# Mutating a nanobody against a HigA-family antidote protein

The target is a HigA-family addiction module antidote protein from Bacteroidota: MSTYKVIGNDGRELRPAFPTHPGEVLEMELEARELKKSSFAMDLRMYPSHFSDILKGRRGISAAIALKLEKALGIDAAFWLRMQMDYDLAIERQKLVEA

The starting binder is a 126-residue nanobody: QVQLQESGGGLVAAGGSLRLSCAASGNTSSIKTMGWYRQAPGKERELVASITFAGSTNYADSVKGRFTISRDNAKNTVYLAMASLKPEDTAVYYCAAAEKYFPAGRYLRVSEIDYWGQGTQVTVSS

Here is the predicted structure of the unmutated complex.
Amino acid sequence: MSTYKVIGNDGRELRPAFPTHPGEVLEMELEARELKKSSFAMDLRMYPSHFSDILKGRRGISAAIALKLEKALGIDAAFWLRMQMDYDLAIERQKLVEA
Amino acid sequence: QVQLQESGGGLVAAGGSLRLSCAASGNTSSIKTMGWYRQAPGKERELVASITFAGSTNYADSVKGRFTISRDNAKNTVYLAMASLKPEDTAVYYCAAAEKYFPAGRYLRVSEIDYWGQGTQVTVSS
């Protein structure tokens, strides 16, 4: 299973690009603004474990969370949602190629 | 491969305004931060302003309140609106792009820039 490769019509190995999970951008913004993760999660009325999962890419950003981030950070809710969508699509496309 | 195309430089009187543009083309999906650097004769290239694809901005202290960076994601273009120009703003201005994300307040070294434009001359006469 782990030893086969996906080969395109021209005989070359296909290597899809991996878009960034929005949690990575969020973590970088918090670090640069010197905001503590646990305190920020509480300001958003979110359990710290839920927020940690978002930062680590284990949990997605919903519309509700995106609006909270827009208010707190000044980064458009639509940005967070588009980035989450691009990530989700890339993961699903990779599953189709590797299946 | 990313190419950066600058425009908008020129000669302007002190107190005047100018707007620089930088259009990115090629494989732009990997670009996370774009910005403007400048280099005056005999000086090192220095950060002027940067903006991430999320809209997070950073400014050199010497230009805060006078310069504004913005971007149009649909056109892969960043702009630098320069107002209240001073003779000390005279320099070659370079568009820069990085595949790394550099949010507000983070130092962005010249060595961390992946792509550079050709430069556009801005001259502010007294």

All structures and binding outcomes here are computer predictions, with nothing measured. Residues are numbered sequentially along each chain, without an antibody numbering scheme.

The site is mostly helical, with the target's acidic Glu29 set among nonpolar side chains. In the nanobody's CDR2 loop, Phe53 and Ala54 cover a greasy patch made of the target's Ile75, Phe79 and Met83. Its Ser56 and Tyr101 hydrogen-bond to the target's Glu29, while Tyr101 and Pro103, both in CDR3, lie along the target's helix from Val25 to Ala32.

Each mutant is built on and compared with the template, meaning the best design so far. Mutations are always in the nanobody.

## Lys32Phe/Phe53Ile/Pro103Gly

What happens when all three CDRs change at once? Lys32 in CDR1 grazes the target's Thr20, Phe53 rests on its Phe79 and Met83, and Pro103 lies against its Met28, Glu29 and Ala32.

The mutant is a better predicted binder and becomes the template. The pose shifts: Phe32 meets the target's Met28, Ile53 keeps Phe79, and Gly103 only skims the helix. An aromatic ring plausibly suits methionine better than a charged lysine does, though the three mutations share the credit.

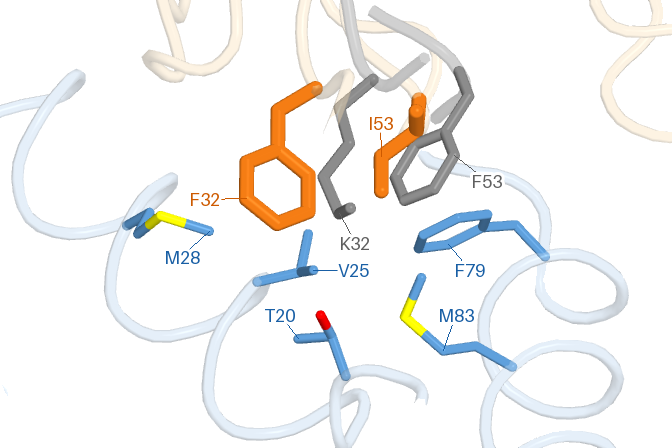
Phe53Ile and Lys32Phe near the target's Met28, Phe79 and Met83, with old side chains gray, new ones orange and target residues blue. Each close-up shows one of several predicted models, with close polar atoms joined by dashes; the text follows the consensus of the predictions, so the two can differ.

## Ser56Asp/Tyr101His/Ala104Trp

How does the target's Glu29 take to new neighbors? Ser56 and Tyr101 both hydrogen-bond to it, and Tyr101 also covers the target's Val25 and Met28. Ala104 brushes its Glu29 and Ala32.

This mutant ranks far lower, with no reliable placement on the target. Asp56 would put a negative charge beside a glutamate, and histidine lacks tyrosine's reach, so both hydrogen bonds may suffer.

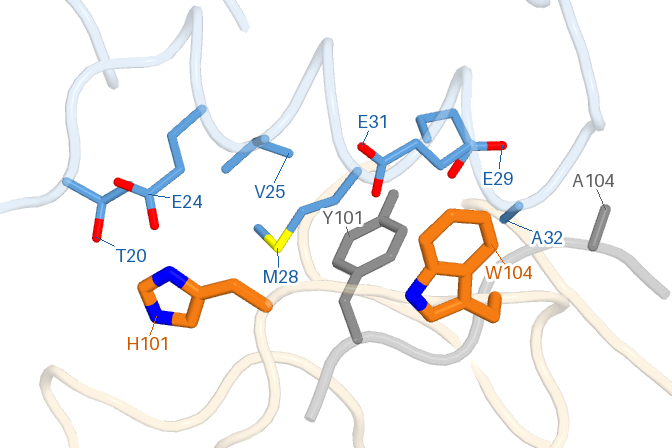
Tyr101His and Ala104Trp, overlaid on the template's pose, near the target's Met28, Glu29 and Ala32.

## Ser29Phe/Gly103Pro

Can CDR1 take another ring while proline returns to CDR3? Ser29 just reaches the target's Ala17, and Gly103 skims its Glu29 and Ala32.

The pair is predicted to impair binding severely, leaving no dependable pose. Phenylalanine may be too bulky here, or proline, which the starting design accommodated, may not suit the shifted pose.

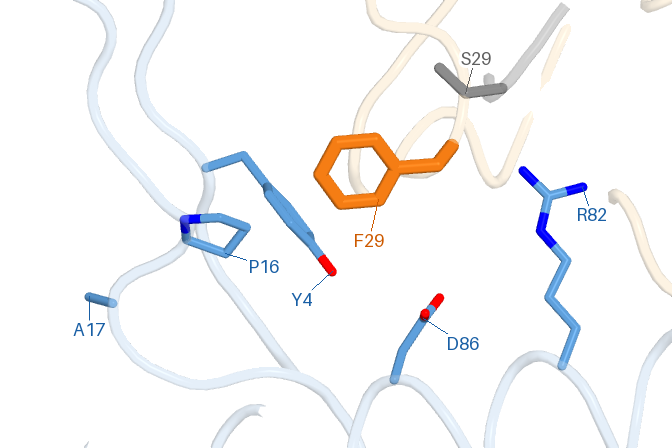
Ser29Phe near the target's Pro16, Ala17 and Arg82.

## Tyr101Ser/Gly103Arg/Ala104Val

What if bulk moves along CDR3? Tyr101 spans the target's Val25, Met28 and Glu29, whereas Gly103 and Ala104 make only glancing contact with its Glu29 and Ala32.

The mutant badly underperforms in silico, and its position is uncertain. Serine keeps a hydroxyl but loses the ring that covers the helix and carries that hydroxyl to the glutamate, a likely cost whatever the other mutations do.

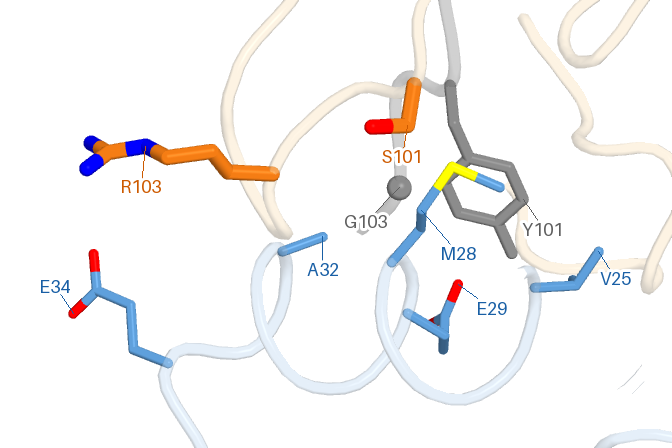
Tyr101Ser and Gly103Arg, overlaid on the template's pose, near the target's Val25, Glu29 and Glu34.

## Ser29Val/Ser56Asn

Do modest replacements for two serines matter? Ser29 grazes the target's Ala17, and Ser56 hydrogen-bonds to its Glu29.

The ranking is essentially unchanged, so the template stays. Val29 settles against the target's Ala17 and Pro19, and Asn56 preserves the hydrogen bond. Both appear tolerated, but the added contact brings no evident gain.

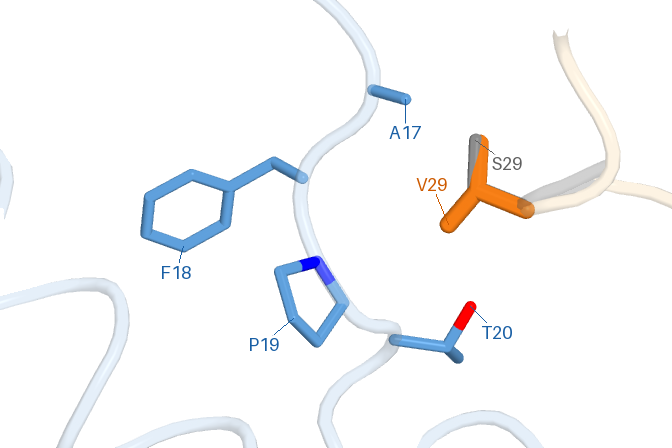
Ser29Val by the target's Ala17 and Pro19, with the template overlaid on the mutant's pose.

## Ser29Thr/Ser56Arg

What about threonine and arginine at the same positions? Again, Ser29 has only a light touch on the target's Ala17, and Ser56 a hydrogen bond to its Glu29.

This mutant outperforms the template in silico and replaces it. Arg56 forms a salt bridge with the target's Glu29 and leans on its Ala32, despite the like charge of its Arg33 nearby. Thr29 contacts the target's Ala17 and Phe18 and makes a backbone hydrogen bond with its Thr20. The nanobody's Asn27 also reaches the target's Ala17, while Tyr101 slips off its Val25. Charge pairing and a closer CDR1 fit could each help.

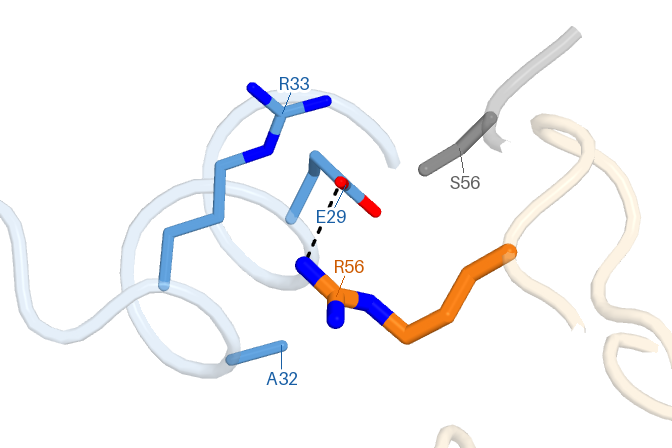
Ser56Arg beside the target's Glu29, Ala32 and Arg33.

## Thr29Met/Ile53Leu/Arg56Gln/Tyr101Lys

Can four contact residues be exchanged together? Thr29 lies along the target's Ala17, Phe18 and Thr20, and Ile53 now touches its Val25 and Phe79. Arg56 pairs with its Glu29, which Tyr101 hydrogen-bonds to while covering Met28.

The result is a much poorer predicted binder with no clear docking position. Lysine could pair with the glutamate but lacks tyrosine's flat surface, and glutamine gives up the salt bridge. The blame cannot be divided.

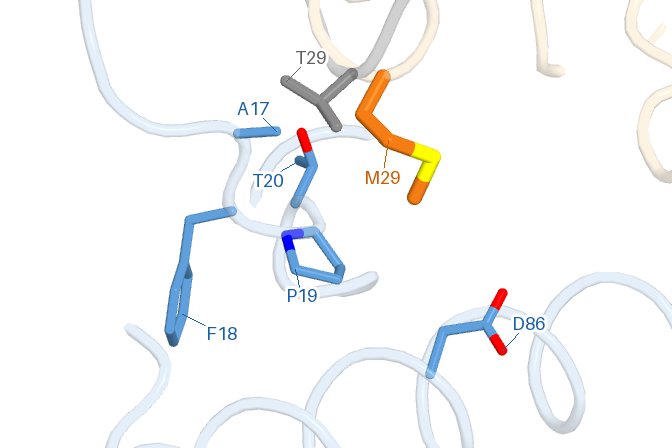
Thr29Met, overlaid on the template's pose, near the target's Ala17, Phe18 and Thr20.

## Tyr107Pro/Ser111Glu

Do CDR3 residues away from the interface count? Neither Tyr107 nor Ser111 touches the target consistently.

The mutant ranks higher, and both mutations carry forward. The new residues make no lasting contact either, so contacts do not explain the gain. Proline restricts the backbone and might steady the loop.

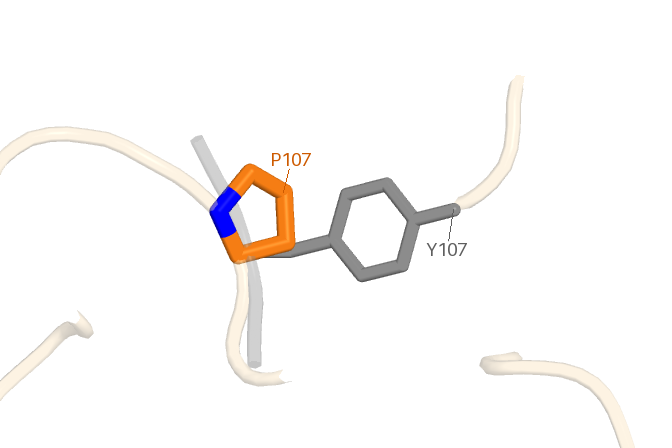
Tyr107Pro, with no target residue close enough to draw.

## Phe102Ile/Arg109Pro/Glu112Asp/Ile113Val

What does a wider rewrite of CDR3 do? Phe102 brushes the target's Ala32, while Arg109, Glu112 and Ile113 have no persistent contacts.

The set is predicted to improve binding and becomes the template. None of the new residues holds on to the target, but the pose moves. Ile53 gains the target's Met83. Arg56 exchanges its salt bridge for packing against the target's Glu29 and a hydrogen bond to the backbone of its Gly74. Asn27 and Thr29 let go of the target's Ala17 and Phe18, respectively. A reshaped CDR3 may seat the other loops more favorably.

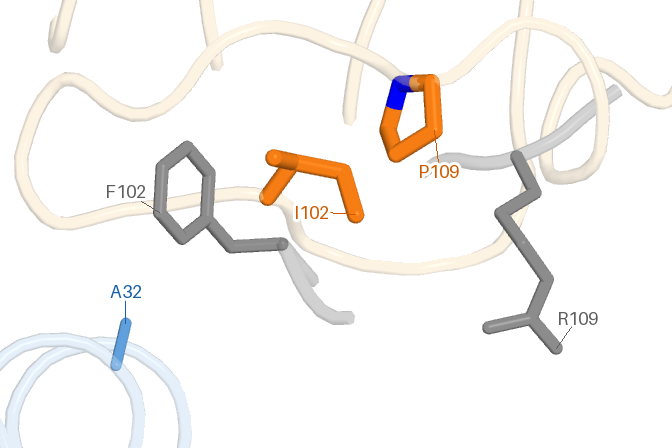
Phe102Ile and Arg109Pro, shown with the target's Ala32.

## Lys100Arg/Gly103Pro

How does proline at 103 fare alongside a conservative swap? Lys100 has no stable target contact, and Gly103 still skims the target's Glu29 and Ala32.

The ranking falls steeply, and no convincing complex emerges. Since Lys100Arg keeps its charge and Gly103Pro has now featured in two large drops, proline is the likelier cause. The loop may have come to need glycine's backbone freedom.

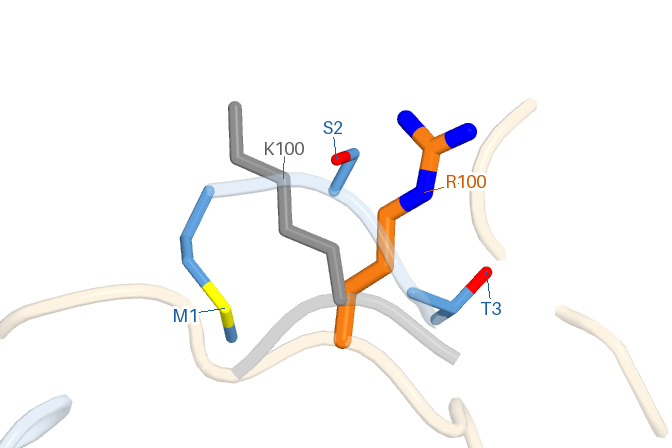
Lys100Arg near the target's Met1, Ser2 and Thr3.

## Ala54Tyr/Tyr101Phe/Arg106Tyr

Is there room for more aromatic surface? Ala54 sits against the target's Ile75 and Phe79, and Tyr101 covers its Val25 and Met28 while hydrogen-bonding to Glu29. In this template, Arg106 forms a salt bridge with the target's Glu34 and a hydrogen bond to the backbone of its Ala32.

Predicted binding is greatly impaired, and the pose is unresolved. Each mutation has a plausible cost: crowding at 54, a missing hydroxyl at 101 and a lost charge at 106.

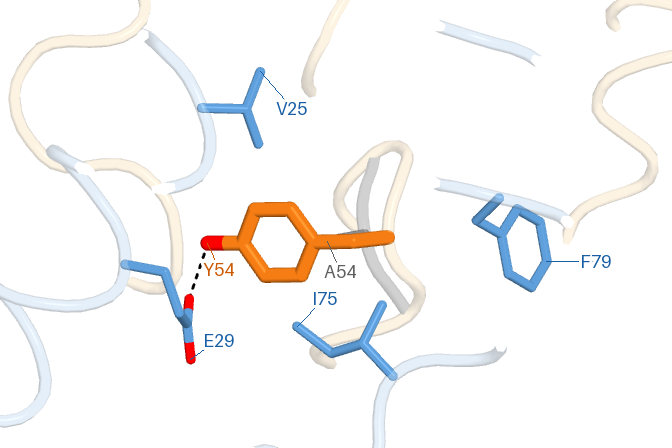
Ala54Tyr near the target's Val25, Ile75 and Phe79.

## Thr29Val/Ile53Asp/Arg56Gln

How does an acid in CDR2 fare? Ile53 nestles among the target's Val25, Phe79 and Met83, and Arg56 runs past its Glu29 and Ile75 to the Gly74 backbone. Thr29 now only grazes its Thr20.

This is a far poorer predicted binder, without a trustworthy pose. Valine at 29 was tolerated earlier, which points toward CDR2. Burying aspartate in a nonpolar patch should be costly, and glutamine may fall short of arginine's contacts.

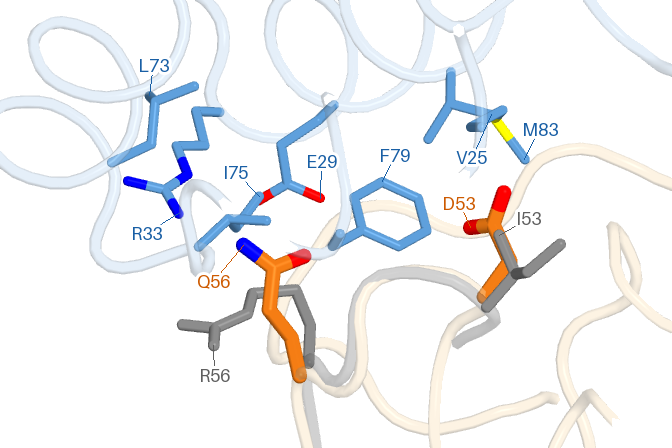
Arg56Gln and Ile53Asp, overlaid on the template's pose, near the target's Glu29, Phe79 and Met83.

## Tyr101Phe/Ala104Tyr

What if CDR3 loses one tyrosine and gains another? Tyr101 lies on the target's Val25 and Met28 and hydrogen-bonds to its Glu29. Ala104 now fits against the target's Ala32 and Arg33, with a backbone hydrogen bond to Glu29.

The mutant ranks much lower and finds no definite position. Phenylalanine cannot make tyrosine's hydrogen bond, and a ring at 104 may push the backbone off the helix. Either could account for the drop.

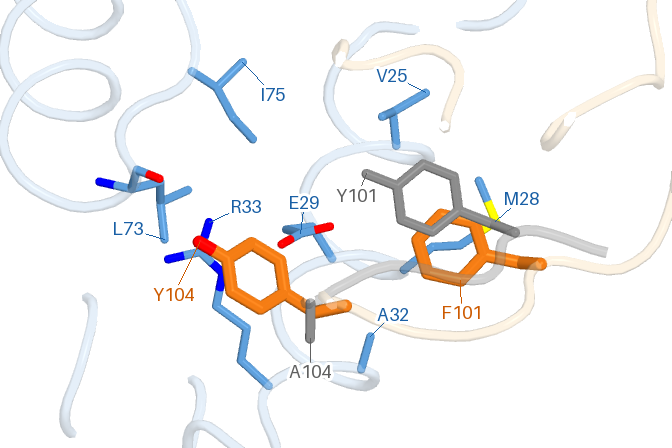
Tyr101Phe and Ala104Tyr, overlaid on the template's pose, near the target's Met28, Glu29 and Arg33.

## Ile53His/Gly103Leu/Asp114Glu

Can histidine stand in for isoleucine while CDR3 gains bulk? Ile53 contacts the target's Val25, Phe79 and Met83, Gly103 passes lightly over its Glu29 and Ala32, and Asp114 has no regular partner.

In silico, the mutant underperforms by a wide margin, with its placement in doubt. The starting phenylalanine shows that a ring can fit at 53, so histidine's polarity is more suspect than its shape. Leucine may also strain the loop at 103.

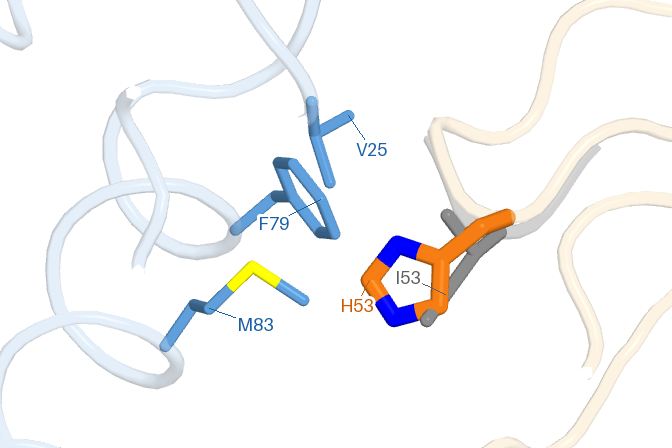
Ile53His near the target's Val25, Phe79 and Met83.

## Phe32Ile/Ile53Ala

Will smaller hydrophobic residues do? Phe32 lies against the target's Thr20 and Met28, and Ile53 against its Val25, Phe79 and Met83.

The pair is predicted to impair binding heavily, and no well-defined complex forms. Both positions stay nonpolar, which suggests that size and shape matter too. Alanine in particular would leave much of the patch uncovered.

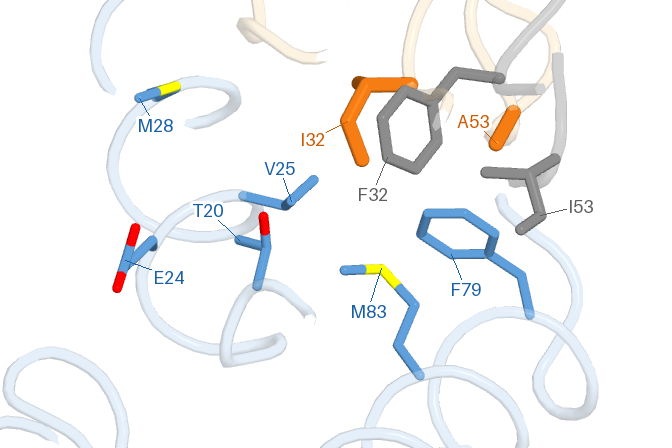
Ile53Ala and Phe32Ile near the target's Val25, Met28 and Phe79.

## Arg56His/Gly103Arg/Arg106Lys/Asp114His

What happens when the arginines are rearranged? Arg56 touches the target's Glu29, Ile75 and Gly74 backbone, and Arg106 engages its Glu34 and Ala32 backbone. Gly103 skims the helix, and Asp114 makes no lasting contact.

The mutant ranks far lower, although it does adopt a pose, a shifted one. Arg103 takes over the bonds to the target's Glu34 and Ala32, while Lys106 and His114 have no consistent partners. His56 hydrogen-bonds to the target's Glu29 and touches its Ile75. However, Ile53 loses the target's Phe79, and Ala104 loses both its backbone bond to Glu29 and its contact with Ala32. Keeping the salt bridge apparently cannot make up for a poorer fit elsewhere.

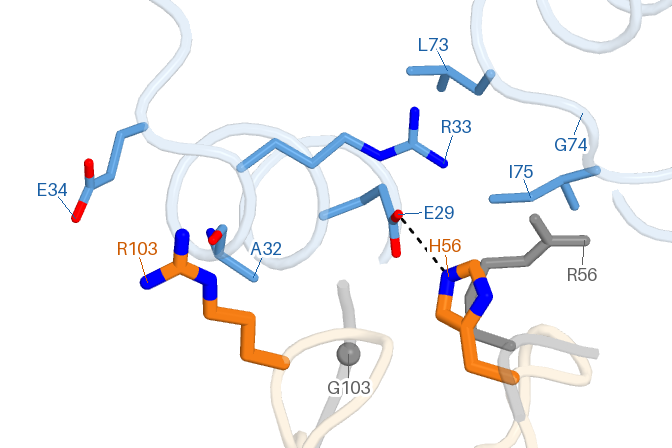
Arg56His and Gly103Arg near the target's Glu29, Ala32, Glu34 and Ile75.

## Thr29Leu/Phe32Glu

How does CDR1 respond to a leucine and a negative charge? Thr29 brushes the target's Thr20, and Phe32 covers its Thr20 and Met28.

This mutant is a much poorer predicted binder whose pose cannot be pinned down. Glutamate probably matters more, since it removes the ring from the target's Met28 and brings a like charge toward its Glu24.

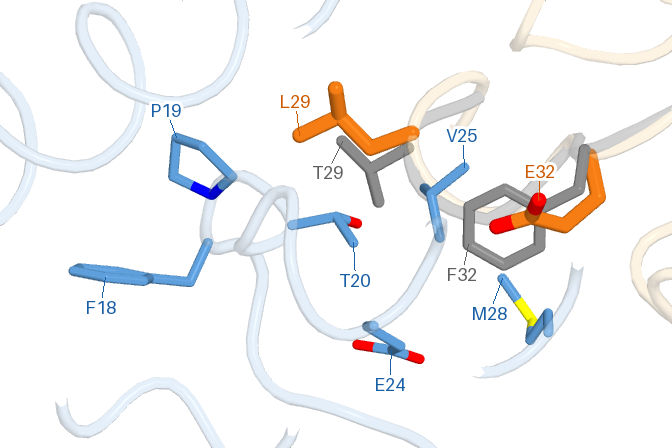
Phe32Glu and Thr29Leu, overlaid on the template's pose, near the target's Thr20, Glu24 and Met28.

## Phe32Tyr/Ile53Gln/Ala54Gly/Asp114Ile

What if the hydrophobic contacts become less greasy? Phe32 meets the target's Thr20 and Met28, Ile53 its Val25, Phe79 and Met83, and Ala54 its Ile75 and Phe79. Asp114 stays clear of the interface.

The mutant underperforms sharply in silico, with no credible pose. Glutamine puts an amide on a nonpolar surface, glycine removes a contacting methyl, and tyrosine adds a hydroxyl that may lack a partner. Their separate effects are unknown.

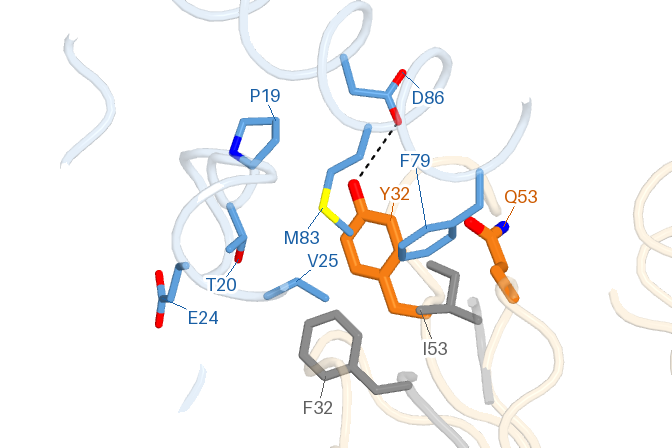
Phe32Tyr and Ile53Gln near the target's Thr20, Val25, Phe79 and Met83.

## What this target wants from a binder

The best design carries Ser29Thr/Lys32Phe/Phe53Ile/Ser56Arg in CDR1 and CDR2, and Phe102Ile/Pro103Gly/Tyr107Pro/Arg109Pro/Ser111Glu/Glu112Asp/Ile113Val in CDR3. It ranks far higher than the start, with a confidently predicted interface.

Its sequence is: QVQLQESGGGLVAAGGSLRLSCAASGNTTSIFTMGWYRQAPGKERELVASITIAGRTNYADSVKGRFTISRDNAKNTVYLAMASLKPEDTAVYYCAAAEKYIGAGRPLPVEDVDYWGQGTQVTVSS

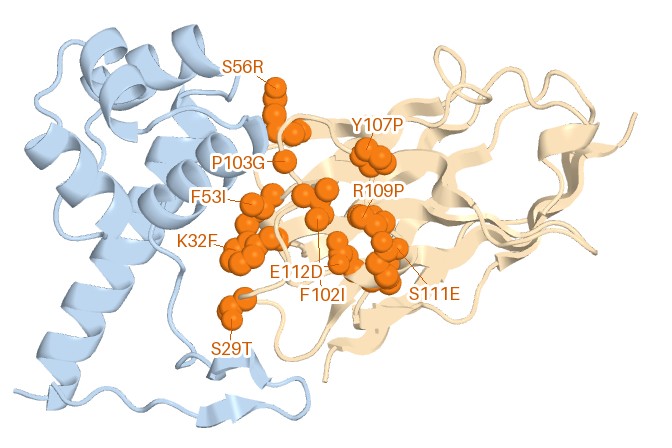
The final complex, with the target pale blue, the nanobody pale orange and side chains that differ from the start as orange spheres.

Because every mutant combines mutations, preferences at single positions are inferences. The predictions favor well-fitted hydrophobic residues: an aromatic Phe32 on the target's Thr20 and Met28, a branched Ile53 on its Val25, Phe79 and Met83, and a small Ala54 against its Ile75 and Phe79.

Around the target's Glu29, they favor hydrogen-bond donors that also pack closely. Tyr101 supplies both ring and hydroxyl, and every mutant replacing it ranks far lower. Compact Gly103 and Ala104 seem to let the backbone approach the helix. Long, basic side chains suit the flanks, with Arg56 reaching the target's Gly74 backbone and Arg106 its Glu34 and Ala32 backbone. CDR3 positions outside the interface are also worth varying, as both mutants that add proline there rank higher.

The predictions argue against polar or tiny residues at 53, acids at 32 or 56, bulk at 54, 103 or 104, and restoring proline at 103.